# Binding a helical face of Bacillus phytoene synthase

A phenylalanine projects from a helix in the middle of this site on Bacillus phytoene synthase, an enzyme of carotenoid biosynthesis. Around it lie other aromatic rings and a run of glutamates. A 93-residue minibinder faces this surface with its beta strands.

Target sequence: MTEYETCAQLAEAHFPLYKRTFSSLPPKNRRAAWAVLALFHEADRLDVQELGGFEQAAQDFLNGARADGFLWEALADVRQQFALEEEPLREFIAGQISDREKVTYQEFDDLLMYAGQTGGALGLLLLPVCARRNQEKLRHAAVSLGAAIQLTRVLLGVHTDERAKKRLPRQVMKQFGYTEEELESHTVNKAFMNVWEYIAFEAEAYFEEASEELELFPLYSRPAVTGLLAHYRSELGDMRQRLSQA

Starting binder: MKKWIKIIEENKNNGEPYIILGFALRFSKEDIPESVFVRFRKGKIKAKVLKDGKISSLTEEEIENPDLVEIEFAREFLKEALEIIKKYEEKNK

Predicted starting complex, target first:
Amino acid sequence: MTEYETCAQLAEAHFPLYKRTFSSLPPKNRRAAWAVLALFHEADRLDVQELGGFEQAAQDFLNGARADGFLWEALADVRQQFALEEEPLREFIAGQISDREKVTYQEFDDLLMYAGQTGGALGLLLLPVCARRNQEKLRHAAVSLGAAIQLTRVLLGVHTDERAKKRLPRQVMKQFGYTEEELESHTVNKAFMNVWEYIAFEAEAYFEEASEELELFPLYSRPAVTGLLAHYRSELGDMRQRLSQA
Amino acid sequence: MKKWIKIIEENKNNGEPYIILGFALRFSKEDIPESVFVRFRKGKIKAKVLKDGKISSLTEEEIENPDLVEIEFAREFLKEALEIIKKYEEKNK
């Protein structure tokens, strides 16, 4: 399928770890997972104006309009084969728009909402692709893993990605005495480590919750889900070690 | 010497109430803070101590019996956190 090939190419170019991780799924399942990753990519690169058009395209898709373009054509097939949920798609787009409207994040809860709306919703979009049965029991694990990954990506990107930098909650920074000037200069001091570890503590809680239900995933997807979880936990630990050496 | 508490957050987006508490001490404006992070979620308590730039976890035994915590500021703030969590549980039952 040409639309699925385009999704796979985007996943390879922009999310090679995820593409490799989901390669262990059966053929129909892995291309569906790659299409959901393409959805994430296509939304993630857009500014707030462009997201207005993307939101309209998603609403048209949800209302049953004829699919237009590689992404929506692929997702129409995914929906037919896996009963893709509609509300997570709406929540995912709402989270992307909310993020673009913010200059900076103030409260820790704003960051947690971002992680839930973007990562948690993405987890729910992937859930039917990864589990034909036990979806009700697996919803919390899917949301938790997705949220954990988004928090981890913010922590990994704080010095290399301006959008991760803006997502660091300013009230948490003030609480531990870490300043905007220190953030801008990429200063790694113990105040920074307090902020970073405060957020990491929550990401670890989400990883722990996702871990509790890994065995409910079917054998065809369990290695992929387990591997994704283990990879990001390892990345978090590796970054902690690198920051402690600075 | 300064102390502060990040008091009680409920994350309603995922439907699970939780508390995250951060307690820190600073002996002067130039000093690096030492801190204790305490999380209460789904009836479980986890705690970590940041001291001298190193992070460590408190054990379940230490959380159940805070007098076992060797680091004095961590012991004191853990006891305070447990009282806050107890009041939160009573308010939300």

That phenylalanine is the target's F201. Every target residue discussed here is numbered above 100, so lower numbers belong to the binder. All structures and outcomes are computed predictions, with nothing measured in a laboratory. Each mutant is made from the reference, the best design so far, and its substitutions carry forward only if it ranks higher.

## The central helix and its flanks

How does the Y18R and R41K mutant compare with the starting reference?

Result: It is predicted to underperform by a wide margin. Binder R41, on strand 3, forms salt bridges with target E202 and E209 and rests against Y206, while Y18 on strand 2 only grazes L112 and E202. The mutant cannot be placed reliably. Lysine may lack arginine's reach, but either substitution could be responsible.

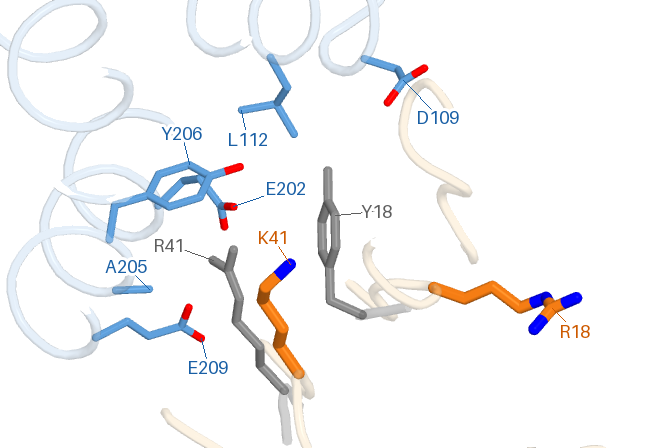
R41K and Y18R overlaid on the earlier pose near target E202, Y206 and E209, with old side chains gray, new ones orange and target residues blue. Only one of the repeated predictions is pictured each time, with dashes for its possible hydrogen bonds; the discussion ignores those that don't recur across predictions.

Do P33N and R39I help or harm binding?

Result: They harm predicted binding severely, leaving no dependable pose. Binder R39 on strand 3 lies over target F201 and A205, hydrogen-bonds to the F201 backbone and pairs with E208. An isoleucine side chain cannot make those polar contacts. P33 is peripheral, though replacing it may loosen its loop.

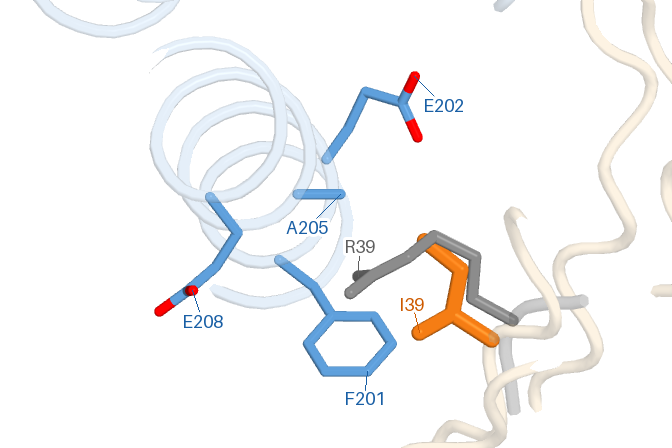
R39I beside target F201, A205 and E208.

What do W4Q and K48W do to the strength of the complex?

Result: They greatly weaken the modelled complex, and its geometry becomes uncertain. Binder W4 on strand 1 covers target Q175 and F176, while K48 on strand 4 lies against F201 and pairs with E204. Losing either the aromatic surface or the positive charge could explain this.

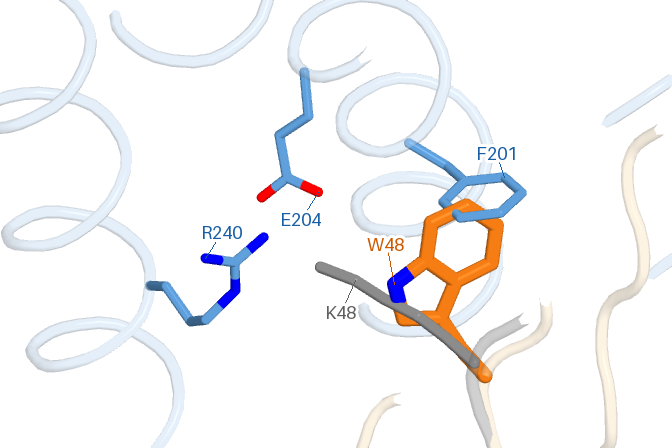
K48W overlaid on the earlier pose near target F201, E204 and R240.

Are N11R and I55V good or bad news for binding?

Result: Good news, as predicted binding rises sharply, and this mutant becomes the reference. On binder strand 1, N11 hydrogen-bonds to target Y206, whereas R11 lies against F108 and L112 and forms a salt bridge with D109. Arginine's long stem and charged tip plausibly suit this greasy patch with its acidic neighbour. On strand 5, V55 keeps isoleucine's contact with target E197 and adds R240.

The pose also shifts. Binder I7 now meets Q175 and F176, and N13 bonds to E209, while W4 loses its packing with Q175, R41 with Y206 and K42 with H140. Neither substitution can take sole credit.

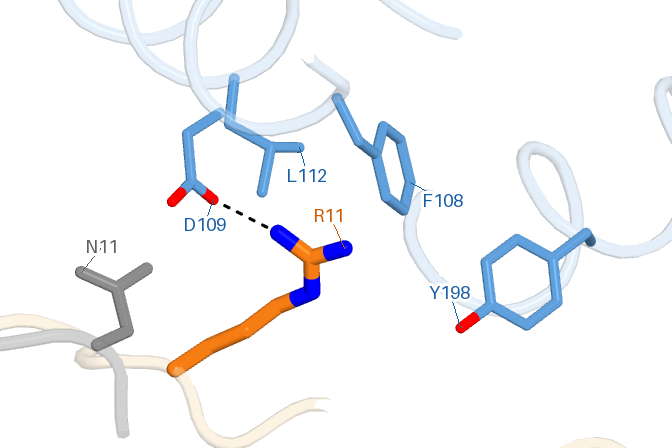
N11R near target F108, D109 and L112, with the old binder overlaid on the new pose.

## Around target F176 and F201

Should we expect R26W and K29A to leave binding intact or change it?

Result: Expect a change for the worse. Binder R26 on strand 2 hydrogen-bonds to the backbone of target F176, and loop residue K29 skims the surface near G177 and T179. Neither replacement holds a steady contact, and binder I20 loses its packing against Y198 and F201, so the cost may extend beyond the substituted positions.

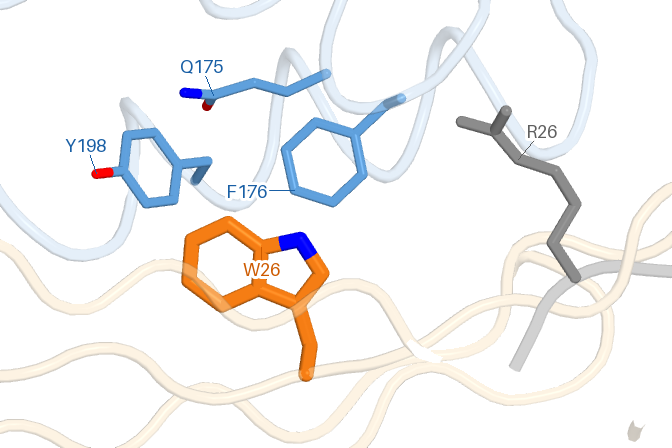
R26W near target Q175, F176 and Y198, with the old binder overlaid on the new pose.

Would the I5K and F37P mutant be a stronger or a weaker candidate?

Result: Far weaker, according to the prediction, with no settled placement. Binder F37 on strand 3 nestles among target F176, E197, Y198 and F201. Proline removes that aromatic ring and tends to disrupt strands. I5 on strand 1 only brushes Q175 and F176, but a charge there may contribute.

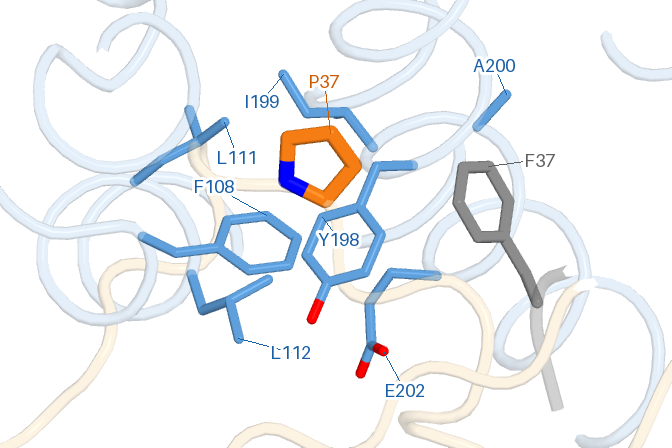
F37P overlaid on the earlier pose, with target residues including Y198, I199 and E202.

How do F37Y and K48R fare against the reference?

Result: They are predicted to fall far short, and no reliable pose emerges. In the reference, binder K48 pairs with target E197 and E204, bonds to the E197 backbone and lies against F201. Arginine's bulkier tip might fit poorly so near the target's positive R240, or tyrosine's hydroxyl might find no room where F37 sits.

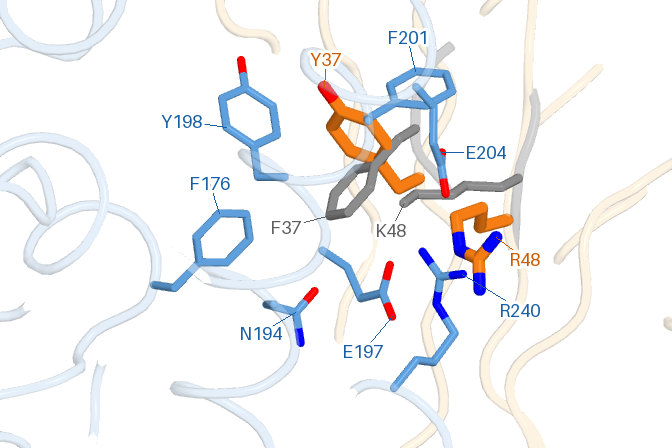
K48R and F37Y overlaid on the earlier pose near target F176, E197, F201 and E204.

## The acidic patch at target E202 and E209

Do Y18E and K42Y help or harm?

Result: They do great harm to predicted binding, and the binder's position becomes uncertain. Binder Y18 now hydrogen-bonds to target E202, which a glutamate would probably repel. Loop residue K42 bonds to H140 and lies against E209, so tyrosine also removes a positive charge from an acidic neighbourhood.

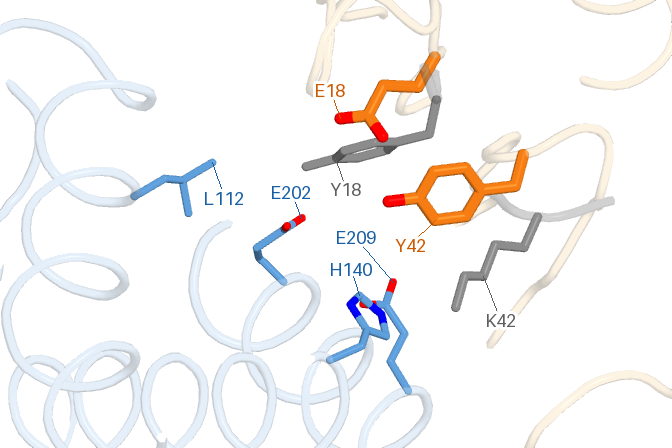
K42Y and Y18E with target H140, E202 and E209.

What do R41W and K42Q do to the complex?

Result: They weaken it greatly in the prediction, which offers no trustworthy pose. Both binder positions lose their positive charge beside target E209. Glutamine might still hydrogen-bond to H140, but tryptophan cannot reproduce the salt bridges from R41 to E202 and E209. Poorer charge pairing is a plausible cause.

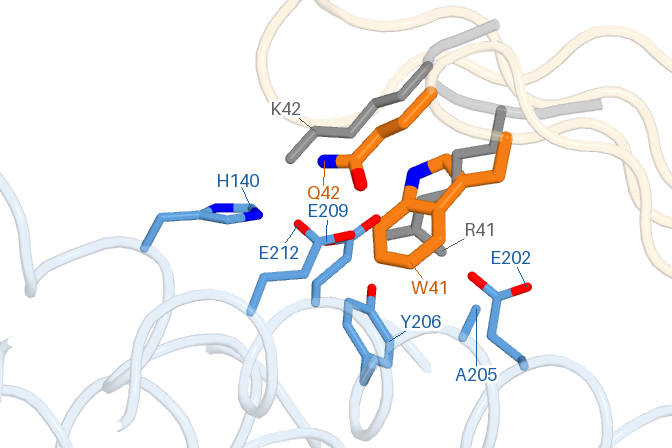
R41W and K42Q overlaid on the earlier pose near target H140, E202 and E209.

## Strand 1 and the face of the sheet

Are I7H and E9H good or bad news?

Result: Bad news, as predicted binding suffers heavily. On binder strand 1, I7 presses against target Q175, F176 and Y198. H7 adds hydrogen bonds to Q175 and Y198 but loses F176. H9 meets F108 and bonds to D109, whereas E9 hardly reaches the target. Meanwhile binder R11 loses F108, and K44 loses its salt bridge to E212. The new contacts apparently fail to repay those lost.

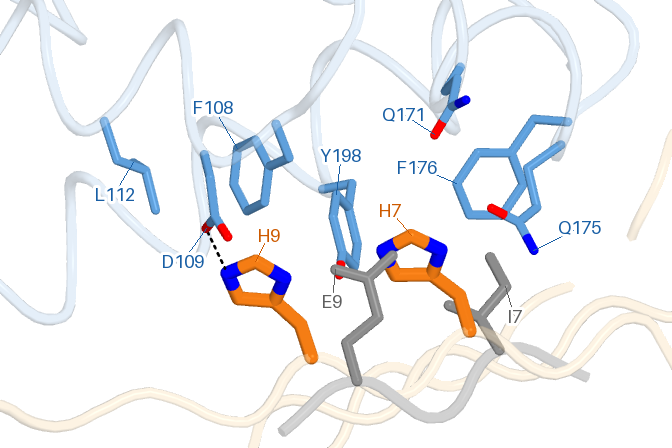
I7H and E9H among target F108, D109, Q175, F176 and Y198.

Should F37T and L50H preserve binding or alter it?

Result: They are expected to make it much worse, with no credible pose. Threonine is probably too small to span the target rings around binder F37. On strand 4, histidine also replaces the leucine resting against target N194 and E197, so the effects cannot be separated.

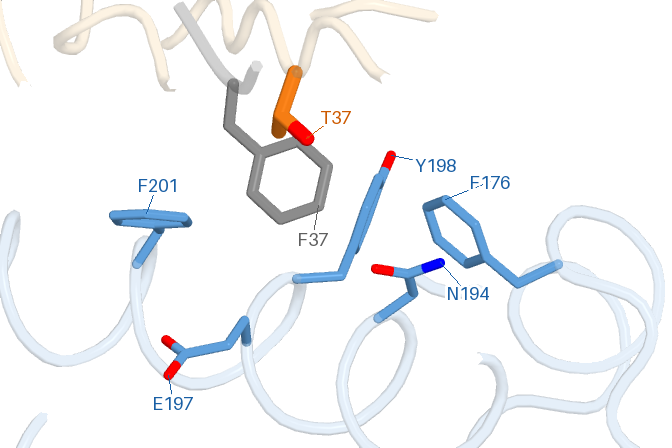
F37T among target F176, N194, Y198 and F201.

Would E9K and D31E make a stronger or a weaker candidate?

Result: A weaker one, the prediction suggests. Binder K9, like E9, makes only glancing contact. Loop residue D31 forms a salt bridge with target K190 that E31 fails to keep, and binder N14 loses a hydrogen bond to H140. Side-chain length may matter at position 31 even when charge is conserved.

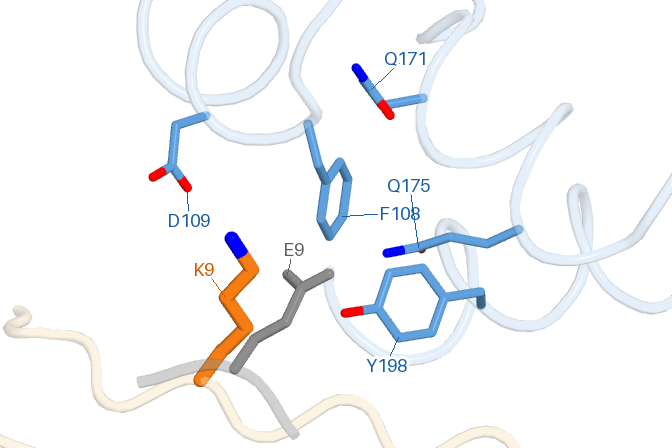
E9K near target D109, Q175 and Y198.

How does E9H with K46F compare with the reference?

Result: It is predicted to perform far worse. This time binder H9 finds no lasting contact. On strand 4, K46 lies against target F201, but F46 scarcely reaches it, so a ring placed near a ring need not stack. Binder R11 also loses F108, while N13 and K48 lose hydrogen bonds to E209 and the E197 backbone, respectively.

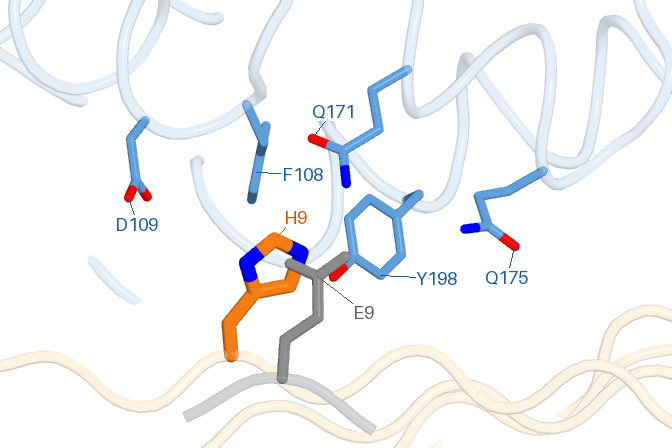
E9H near target F108, D109 and Y198.

Do I7Q and V38M help or harm binding?

Result: They harm modelled binding greatly. Binder Q7 gives up isoleucine's contacts with target Q175, F176 and Y198, and I20 loses F201. Position 38 on strand 3 only grazes F201 before and after. Lost nonpolar packing is a likely cause, although methionine could have its own effect.

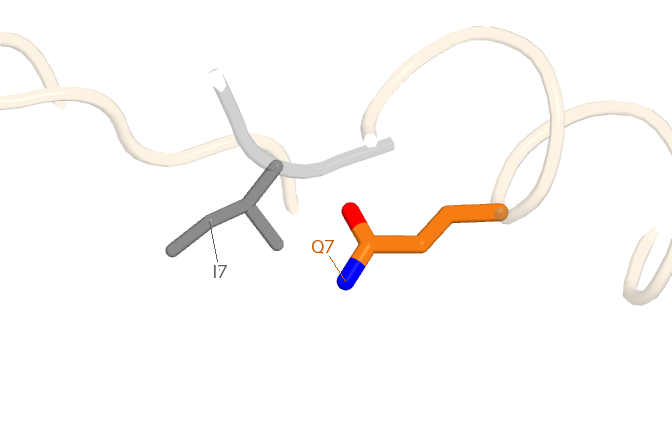
I7Q with the old binder overlaid on the new pose and no target residue close enough to draw.

What do R11M and K48A do to the strength of the complex?

Result: They sharply reduce its computed strength and leave the pose unresolved. Methionine at binder position 11 might still cover target F108 and L112, but it cannot form a salt bridge with D109. Alanine at 48 has neither the reach nor the charge to pair with E197 and E204.

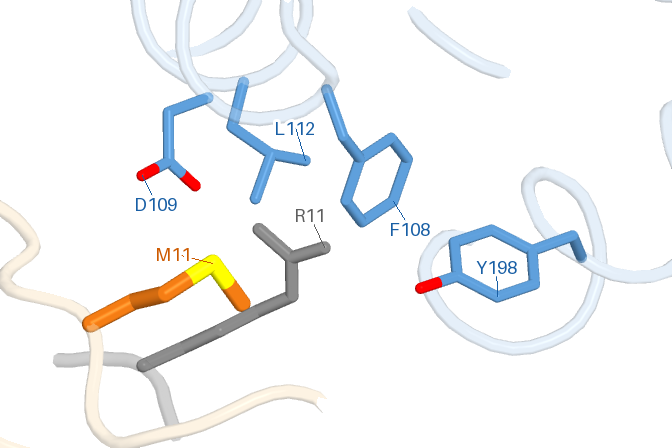
R11M beside target F108, D109 and L112.

Are I7V and F37I good or bad news for binding?

Result: Bad news, with a large predicted loss and no convincing placement. Binder I7 and F37 both contact target F176 and Y198, and both replacements are smaller while remaining hydrophobic. This suggests that the patch is sensitive to size and shape as well as greasiness.

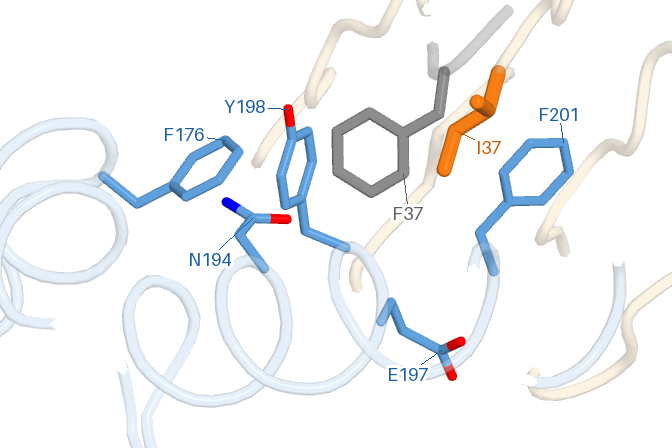
F37I among target F176, Y198 and F201.

## The rim and the binder's second helix

Should we expect N13T and K44Y to leave binding intact or change it?

Result: Expect a large change for the worse, without a well-defined pose. Binder N13 on strand 1 hydrogen-bonds to target E209, and K44 on strand 4 pairs with E212. Threonine may be too short for the former contact, and tyrosine lacks the charge for the latter.

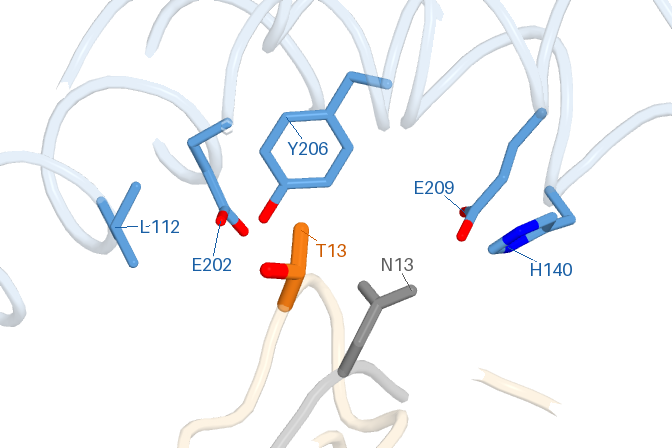
N13T overlaid on the earlier pose near target H140, Y206 and E209.

Would the Y88F and E89K mutant be a stronger or a weaker candidate?

Result: Far stronger, according to the prediction, and it becomes the reference. Both positions lie on binder helix 2, with no stable target contact before or after. Elsewhere, binder N13 gains a hydrogen bond to target Y206, and R41 regains its packing against that ring. An indirect effect on the fold or overall charge is possible, but the contacts do not explain how the gain arises.

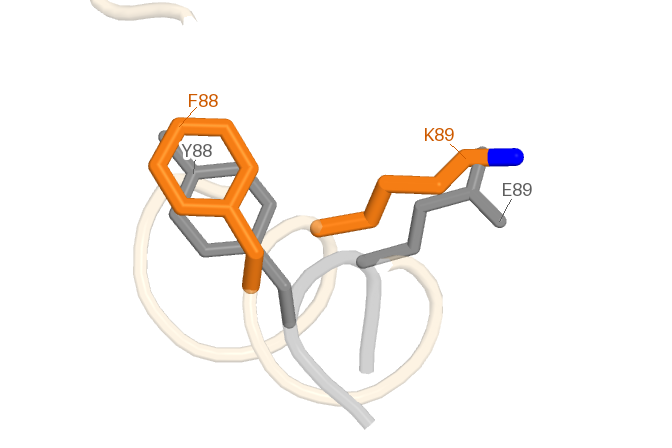
Y88F and E89K, with no target residue close enough to draw.

## What this surface asks of a binder

The best design carries N11R, I55V, Y88F and E89K. It ranks far above the start and has a confidently predicted interface.

Final binder: MKKWIKIIEERKNNGEPYIILGFALRFSKEDIPESVFVRFRKGKIKAKVLKDGKVSSLTEEEIENPDLVEIEFAREFLKEALEIIKKFKEKNK

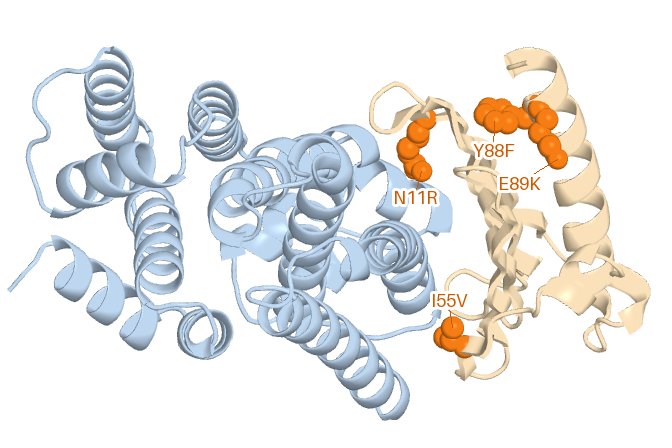
The whole final complex, with the target pale blue, the binder pale orange and side chains that differ from the start as orange spheres.

The predictions favor a nonpolar centre over target F176, Y198 and F201, supplied by phenylalanine at binder position 37 and isoleucines at 7 and 20, with L50 and V55 alongside on target E197.

Around that centre they favor long, positive side chains. Binder R11 covers target F108 and L112 while pairing with D109 and E202. R39 pairs with E208, R41 with E202 and E209, K44 with E212, and K48 with E197 and E204. Hydrogen bonds from binder N13, Y18 and K42 line the rim, and the short, acidic D31 meets target K190.

Because substitutions come in pairs, each preference is an inference. The predictions argue against shrinking the centre or making it polar, putting proline in a contact strand, and trading the positive residues at the interface for neutral or aromatic ones. They also favor keeping the exact side chain where a contact is established, since mutants with swaps as mild as F37Y and K48R can rank far lower.